Editing a nanobody against Imm1 from Micromonospora pisi

The target was Imm1, the immunity protein of a predicted polymorphic toxin system from Micromonospora pisi, or possibly one domain of it. The site spanned several strands and their neighbouring loops.

Target sequence: MSYVMTNPNMTDIPLADPEHGLTEFDEHIHLFMPFGGQGQSLWFSPEPGAEPELRVDIDIAADRAALNWLADDTYAVELPPGPPIRVQWATDAPVVDVPGETARVSVDTARRAVRAYLSTGGRPGGLEWVAEEPDVGLD

Starting nanobody (VHH): QVQLQESGGGLVEAGGSLRLSCLGSGLISSFEVVGWFRQAPGKEREFVASIYMDDGTTNYADSVKGRFTISRDNAKNTVYLQMSSLKPEDTAVYYCAGFSLRGLPVWGQGTQVTVSS

Computed backbone of the complex, before any changes:
Amino acid sequence: MSYVMTNPNMTDIPLADPEHGLTEFDEHIHLFMPFGGQGQSLWFSPEPGAEPELRVDIDIAADRAALNWLADDTYAVELPPGPPIRVQWATDAPVVDVPGETARVSVDTARRAVRAYLSTGGRPGGLEWVAEEPDVGLD
Amino acid sequence: QVQLQESGGGLVEAGGSLRLSCLGSGLISSFEVVGWFRQAPGKEREFVASIYMDDGTTNYADSVKGRFTISRDNAKNTVYLQMSSLKPEDTAVYYCAGFSLRGLPVWGQGTQVTVSS
Repeated sequence: MSYVMTNPNMTDIPLADPEHGLTEFDEHIHLFMPFGGQGQSLWFSPEPGAEPELRVDIDIAADRAALNWLADDTYAVELPPGPPIRVQWATDAPVVDVPGETARVSVDTARRAVRAYLSTGGRPGGLEWVAEEPDVGLD
Repeated sequence: QVQLQESGGGLVEAGGSLRLSCLGSGLISSFEVVGWFRQAPGKEREFVASIYMDDGTTNYADSVKGRFTISRDNAKNTVYLQMSSLKPEDTAVYYCAGFSLRGLPVWGQGTQVTVSS
């Protein structure tokens, strides 16, 4: 059984173990962002073709990420809400804003959470997870 | 989940034109961004053009600016790529893709464009 990291092109990258997974994670957030360290979205699943379990939207310049546990649509919380973070899904494509209300962890915390997921197969422990409340303004 | 289907590809002589269509199985406007990408044999997939479904803002790769136009027709649930002044280096499989803040990106199956000299 082999965990998989999926990128926005829907390329599945098999992960041999948690350390390989962290290496691939680190490379994709730093080197495979053709936009010079801008944000990216990555998905983690328990095997090729399976439903993703963890989504990471990460913006290195902002030192912020949204960690989404997909089974119950909860987000990890470490930091107070801030400005939206920005992600891109392809070279020269426009950025997309991820709400600051969901981007509540540092890059280092996101990395540790990815390691925890790849080690246990469950929602990363040691973090508070909350549901995003709908904006009560005009819908 | 909305699925995407490309059409309009084919064989065309250099200097010619083609219009590609990207039809959604549900509301294509539910995506934040819809884009066109292309992949030539032995190359990585590259960005061509995108349109923000909210306000219609468009973006283009430098290699196609002035020659390609992305547009949408919400009544027909379709995003288009009008390609003009085609060159042999535009030969590729063209994909449309939809991106949102929830779920995985959605990619179509692709349509072949071949530009002959």

Numbering runs sequentially along each chain, without an antibody scheme. At the start, the binder's CDR3 lay against target M10, W43, P52, R55 and W89, while its CDR2 and framework residues F37 and F47 covered the target loop from A90 to V95. All structures and outcomes here were computed, and none was measured. Each round edited the best binder so far, called the parent.

Round 1 was Y52R+L101I. In CDR2, Y52 had rested on target P94 and hydrogen-bonded to the V95 backbone. In CDR3, L101 had touched target V98 and P99, with its backbone bonded to R55. The variant was predicted to bind worse and was dropped. It had no reliable pose, so neither edit could be singled out.

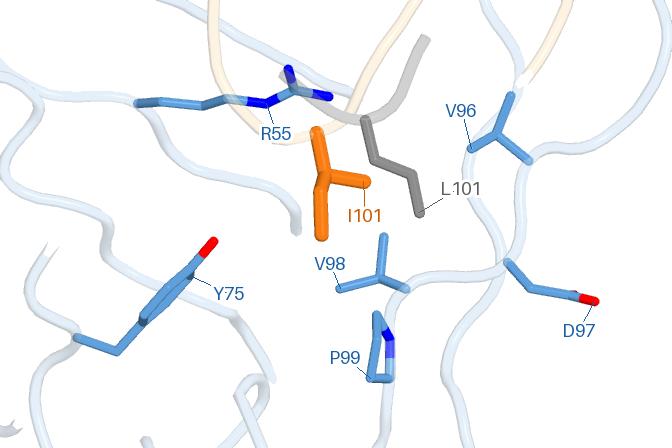
L101I near target R55, V98 and P99, with the old side chain gray, the new one orange and target residues blue. Here and below, any dashes link polar atoms that lie close in one sampled model; the text counts only contacts that most of the models share.

Round 2, Y52L+R102K, replaced the same tyrosine and a CDR3 arginine that only grazed target R55. In the model, the pair appeared to improve binding, and it became the parent. L52 made no lasting contact, but K102 formed salt bridges with target D73 and E132. Reaching those acids was the likelier source of the gain, although neither edit was tried alone.

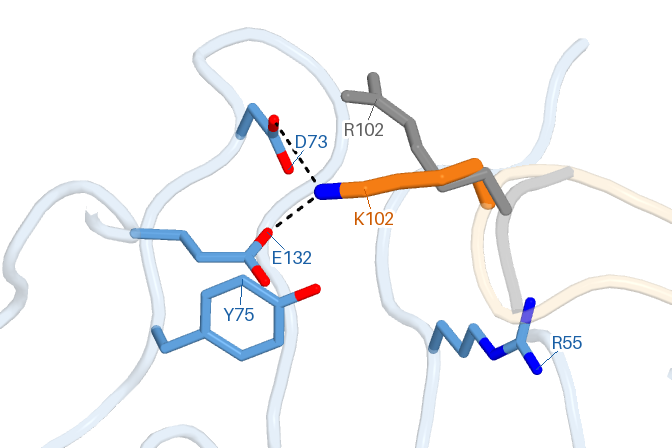
R102K with target R55, D73, Y75 and E132.

Round 3 brought V33N+L101N. V33, in CDR1, had leaned on target W89, and L101 still lay against target V98 and P99. Relative to the parent, predicted affinity fell sharply. No trustworthy pose emerged. Both edits put polar amides where hydrocarbon had met nonpolar surface, which may have made burial costly.

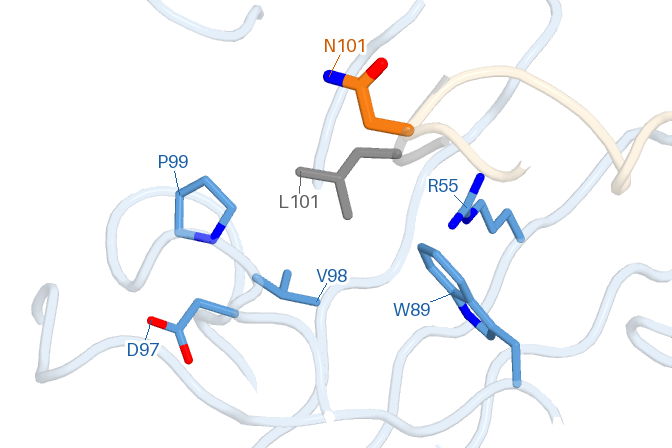
L101N laid onto the parent's pose, near target R55, W89, V98 and P99.

Round 4 was N59Y+L101Y, changing a CDR2 asparagine that touched target P94 and the leucine beside target V98 and P99. The variant was expected to bind far worse. It could not be placed with confidence, so crowding by either new ring remained only a possibility.

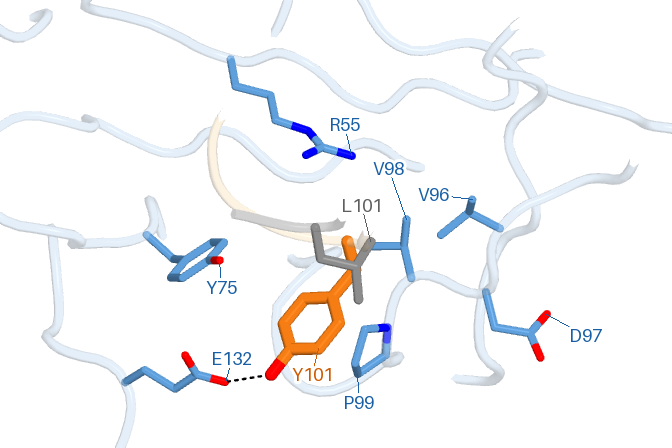
L101Y among target R55, Y75, V98 and P99.

Round 5 tried S100H+L104R in CDR3. The S100 backbone had bonded to target R55, and L104 had nestled against target M10, W43 and P52. In the model, these edits left a far poorer binder, with no dependable pose. A charge on that hydrophobic patch, or histidine's bulk within the loop, could have been responsible.

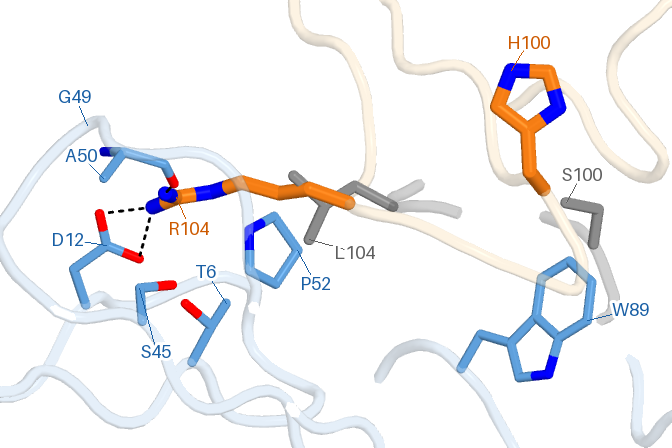
L104R and S100H with target T6, S45, P52 and W89.

Round 6 took K102R+L104P, altering the lysine paired with target D73 and E132 and the leucine on the hydrophobic patch. Computed affinity dropped far below the parent's, and the pose was uncertain. Arginine had not made those salt bridges earlier, and proline both shortens the side chain's reach and constrains the backbone, so either may have hurt.

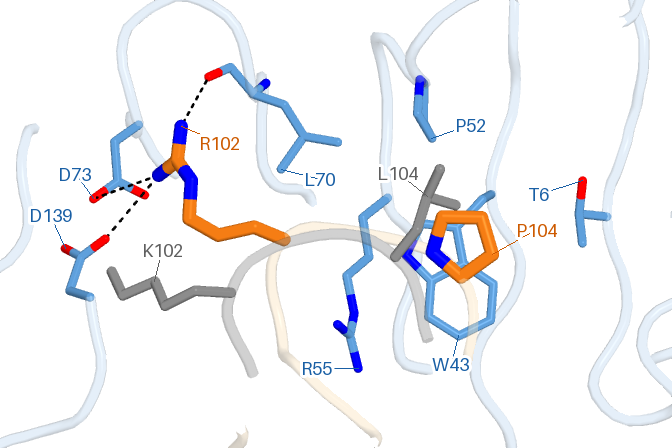
K102R and L104P near target W43, P52, R55 and D73.

Round 7 was L52Y+F99D. L52 had lacked a stable contact, while F99, in CDR3, had touched target P8 and W89. The variant was predicted to bind better and became the parent. D99 formed a salt bridge with target R55 while still touching W89, and the restored Y52 bonded to the target V95 backbone and lay on V96.

The pose also shifted. Binder F37 and A97 gained contact with target W89, and binder V33 with target V96. Binder S50 eased off target P94, and binder S100 and L101 lost their backbone bonds to target R55. Giving that arginine an acidic partner plausibly helped, but the tyrosine and the shift may have shared the credit.

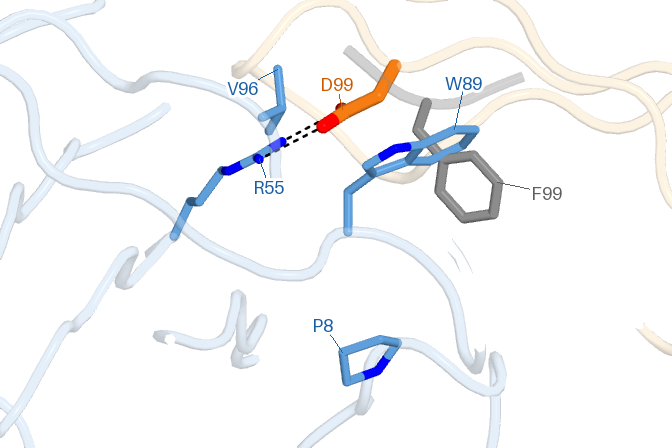
F99D with target P8, R55, W89 and V96.

Round 8 tried S50T+L104R. S50, in CDR2, had only brushed target P94, while L104 had covered target T6, M10, W43 and P52. The modelled binder came out worse. T50 made only glancing contacts. R104 kept much of the packing and added hydrogen bonds to target S45 and the A50 backbone, but binder K102 lost its backbone bonds to target W43 and R55, and binder Y52 came off target V96. The new bonds apparently did not repay those losses.

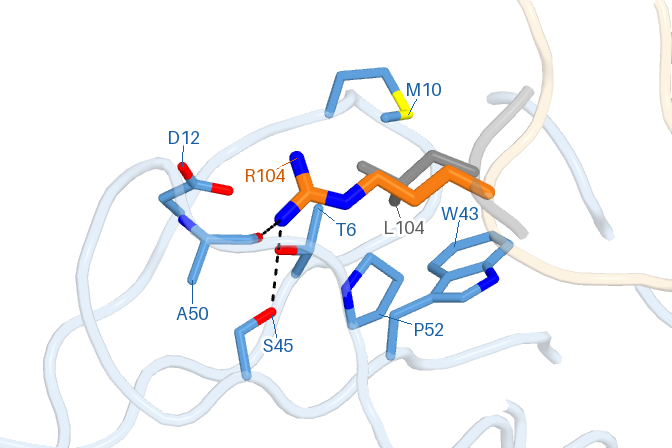
L104R beside target M10, W43, S45, A50 and P52.

Round 9 brought Y52L+G103V. Y52 had contacted target V95 and V96, and the backbone of G103, in CDR3, had bonded to target W43 and R55. Predicted affinity was greatly lowered. L52 hardly reached V96. V103 kept its backbone bonds, but neighbouring K102 lost its own, along with its packing against target D73. Since Y52L had been part of an improvement in round 2, distortion of the loop by valine seemed the likelier cause, though the pose had changed since then.

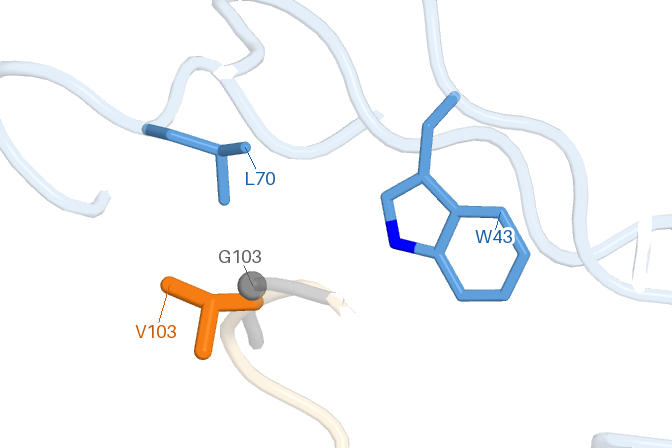
G103V next to target W43 and L70.

Round 10 was S50D+L104F, revisiting the serine near target P94 and the leucine on target T6, M10, W43 and P52. The variant was expected to bind less well. D50 still just skimmed P94, and F104 met the same residues as leucine, but binder K102 lost its backbone bond to target W43. The larger ring may have nudged the loop, although a cost from the new charge could not be excluded.

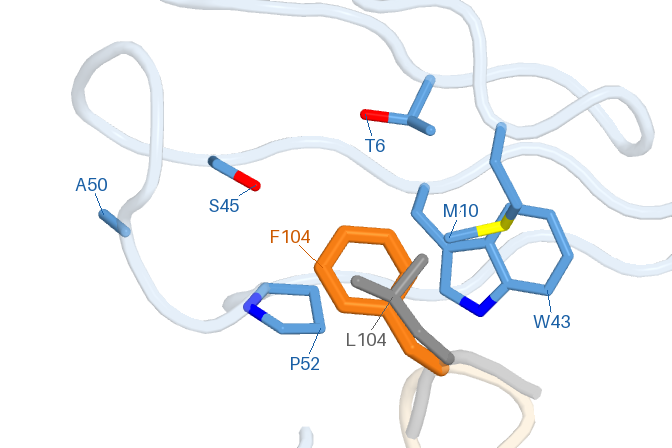
L104F with target T6, M10, W43 and P52.

Round 11 made E32N+G35T in CDR1. E32 had lightly touched target V96 and D97, and G35 had no consistent partner. In the model, binding improved greatly, and this became the parent. N32 remained peripheral, while T35 packed against target W89. The gain came despite lost contacts from binder V33, Y52 and N59 to target V96, V95 and P94, respectively. Threonine may have filled a gap beside the tryptophan, and removing a negative charge near D97 may have eased repulsion. The two effects were not separated.

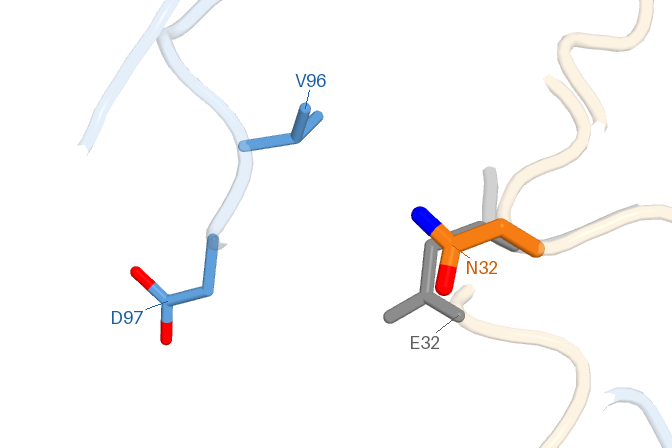
E32N beside target V96 and D97.

Round 12 took S29L+D54A, at CDR1 and CDR2 positions with no sustained target contact. Predicted affinity was about level with the parent's, so the parent stayed. Neither new residue engaged the target, consistent with both lying outside the interface.

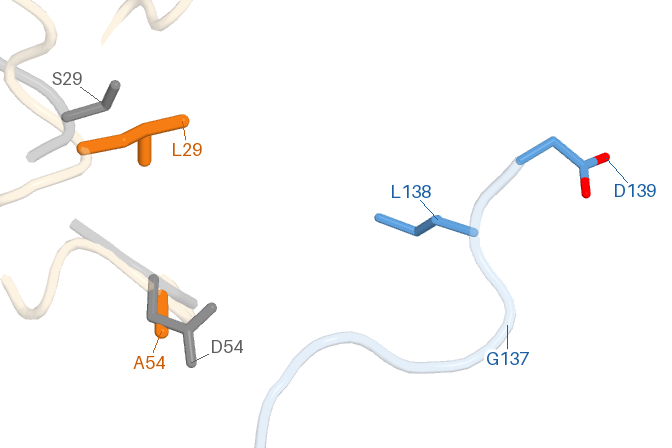
S29L and D54A with target G137, L138 and D139.

Round 13 was D54M+D99S. D54 had no regular partner, while D99 had paired with target R55 and touched W89. The variant was predicted to bind far worse. M54 stayed unengaged, and S99 kept the W89 contact without the salt bridge. Because position 54 had tolerated alanine, losing that charge pair was the likeliest explanation.

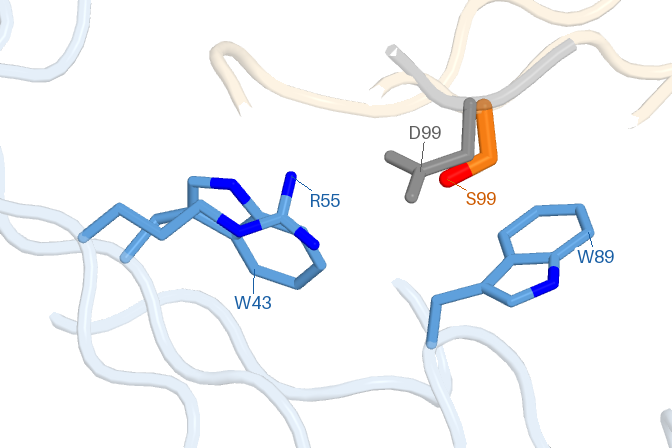
D99S with target W43, R55 and W89.

Round 14 tried M53L+L101I. M53, in CDR2, had made no persistent contact, and L101 now only skirted target residues including R55, Y75, V98 and P99. In the model, the pair left binding much weaker, with no credible pose. Such light contacts did not explain the loss. Leucine may have supported a loop shape that its replacements could not, but it was never edited alone.

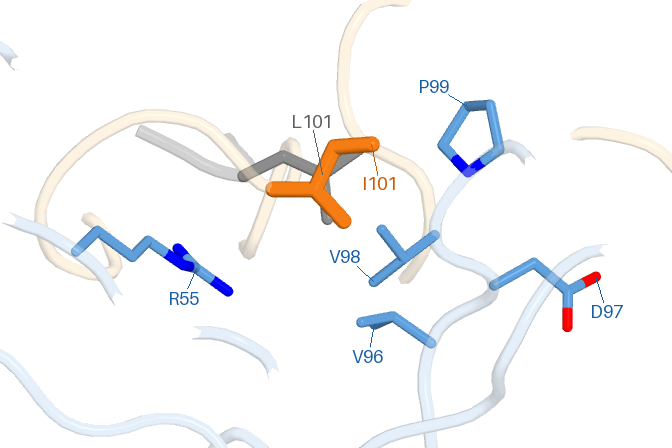
L101I near target R55 and the stretch from V96 to P99.

Round 15 brought V33P+S100T. V33 had rested on target W89, and S100 no longer held a target contact. Relative to the parent, computed affinity fell steeply. P33 touched target V96 instead, and T100 found no partner. Binder Y52 regained its bond to target V95, but binder F37 lost contact with target W89. Poorer coverage of the tryptophan, or altered loop geometry from either edit, may have been the cause.

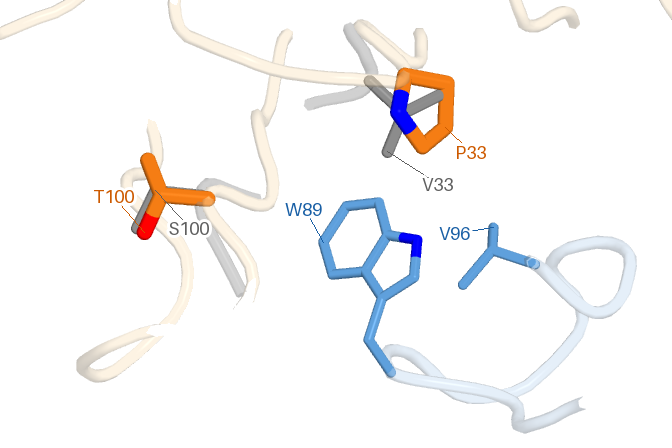
V33P and S100T with target W89 and V96.

The best design was the one from round 11. It carried E32N+G35T+F99D+R102K, had a confidently modelled interface, and was predicted to bind far better than the start.

Final sequence: QVQLQESGGGLVEAGGSLRLSCLGSGLISSFNVVTWFRQAPGKEREFVASIYMDDGTTNYADSVKGRFTISRDNAKNTVYLQMSSLKPEDTAVYYCAGDSLKGLPVWGQGTQVTVSS

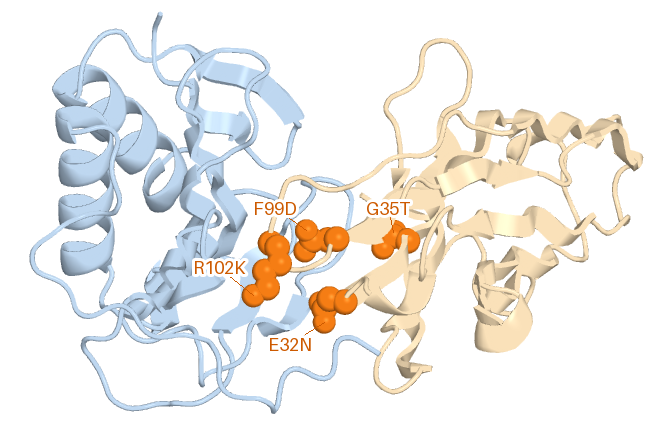
The final complex, with the target pale blue, the binder pale orange and side chains that differ from the start as orange spheres.

The predictions favored a binder that surrounded target W89 and matched the nearby charges. Binder V33, T35, F37, A97 and P105 supplied mostly nonpolar surface around that ring. An aspartate at binder position 99 paired with target R55, a lysine at 102 with target D73 and E132, and framework R45 with target D92. Binder aromatics F47 and Y52 covered target A93, P94 and V96, and a neutral residue at binder position 32 may have suited nearby target D97.

The predictions also favored preserving the CDR3 tip: leucine at 101, glycine at 103, backbone bonds from 102 and 103 to target W43 and R55, and leucine at 104 against target T6, W43 and P52. With the caveat that edits always came in pairs, they disfavored replacing either leucine, adding bulk at 103, removing the acid at 99, and putting asparagine or proline at 33.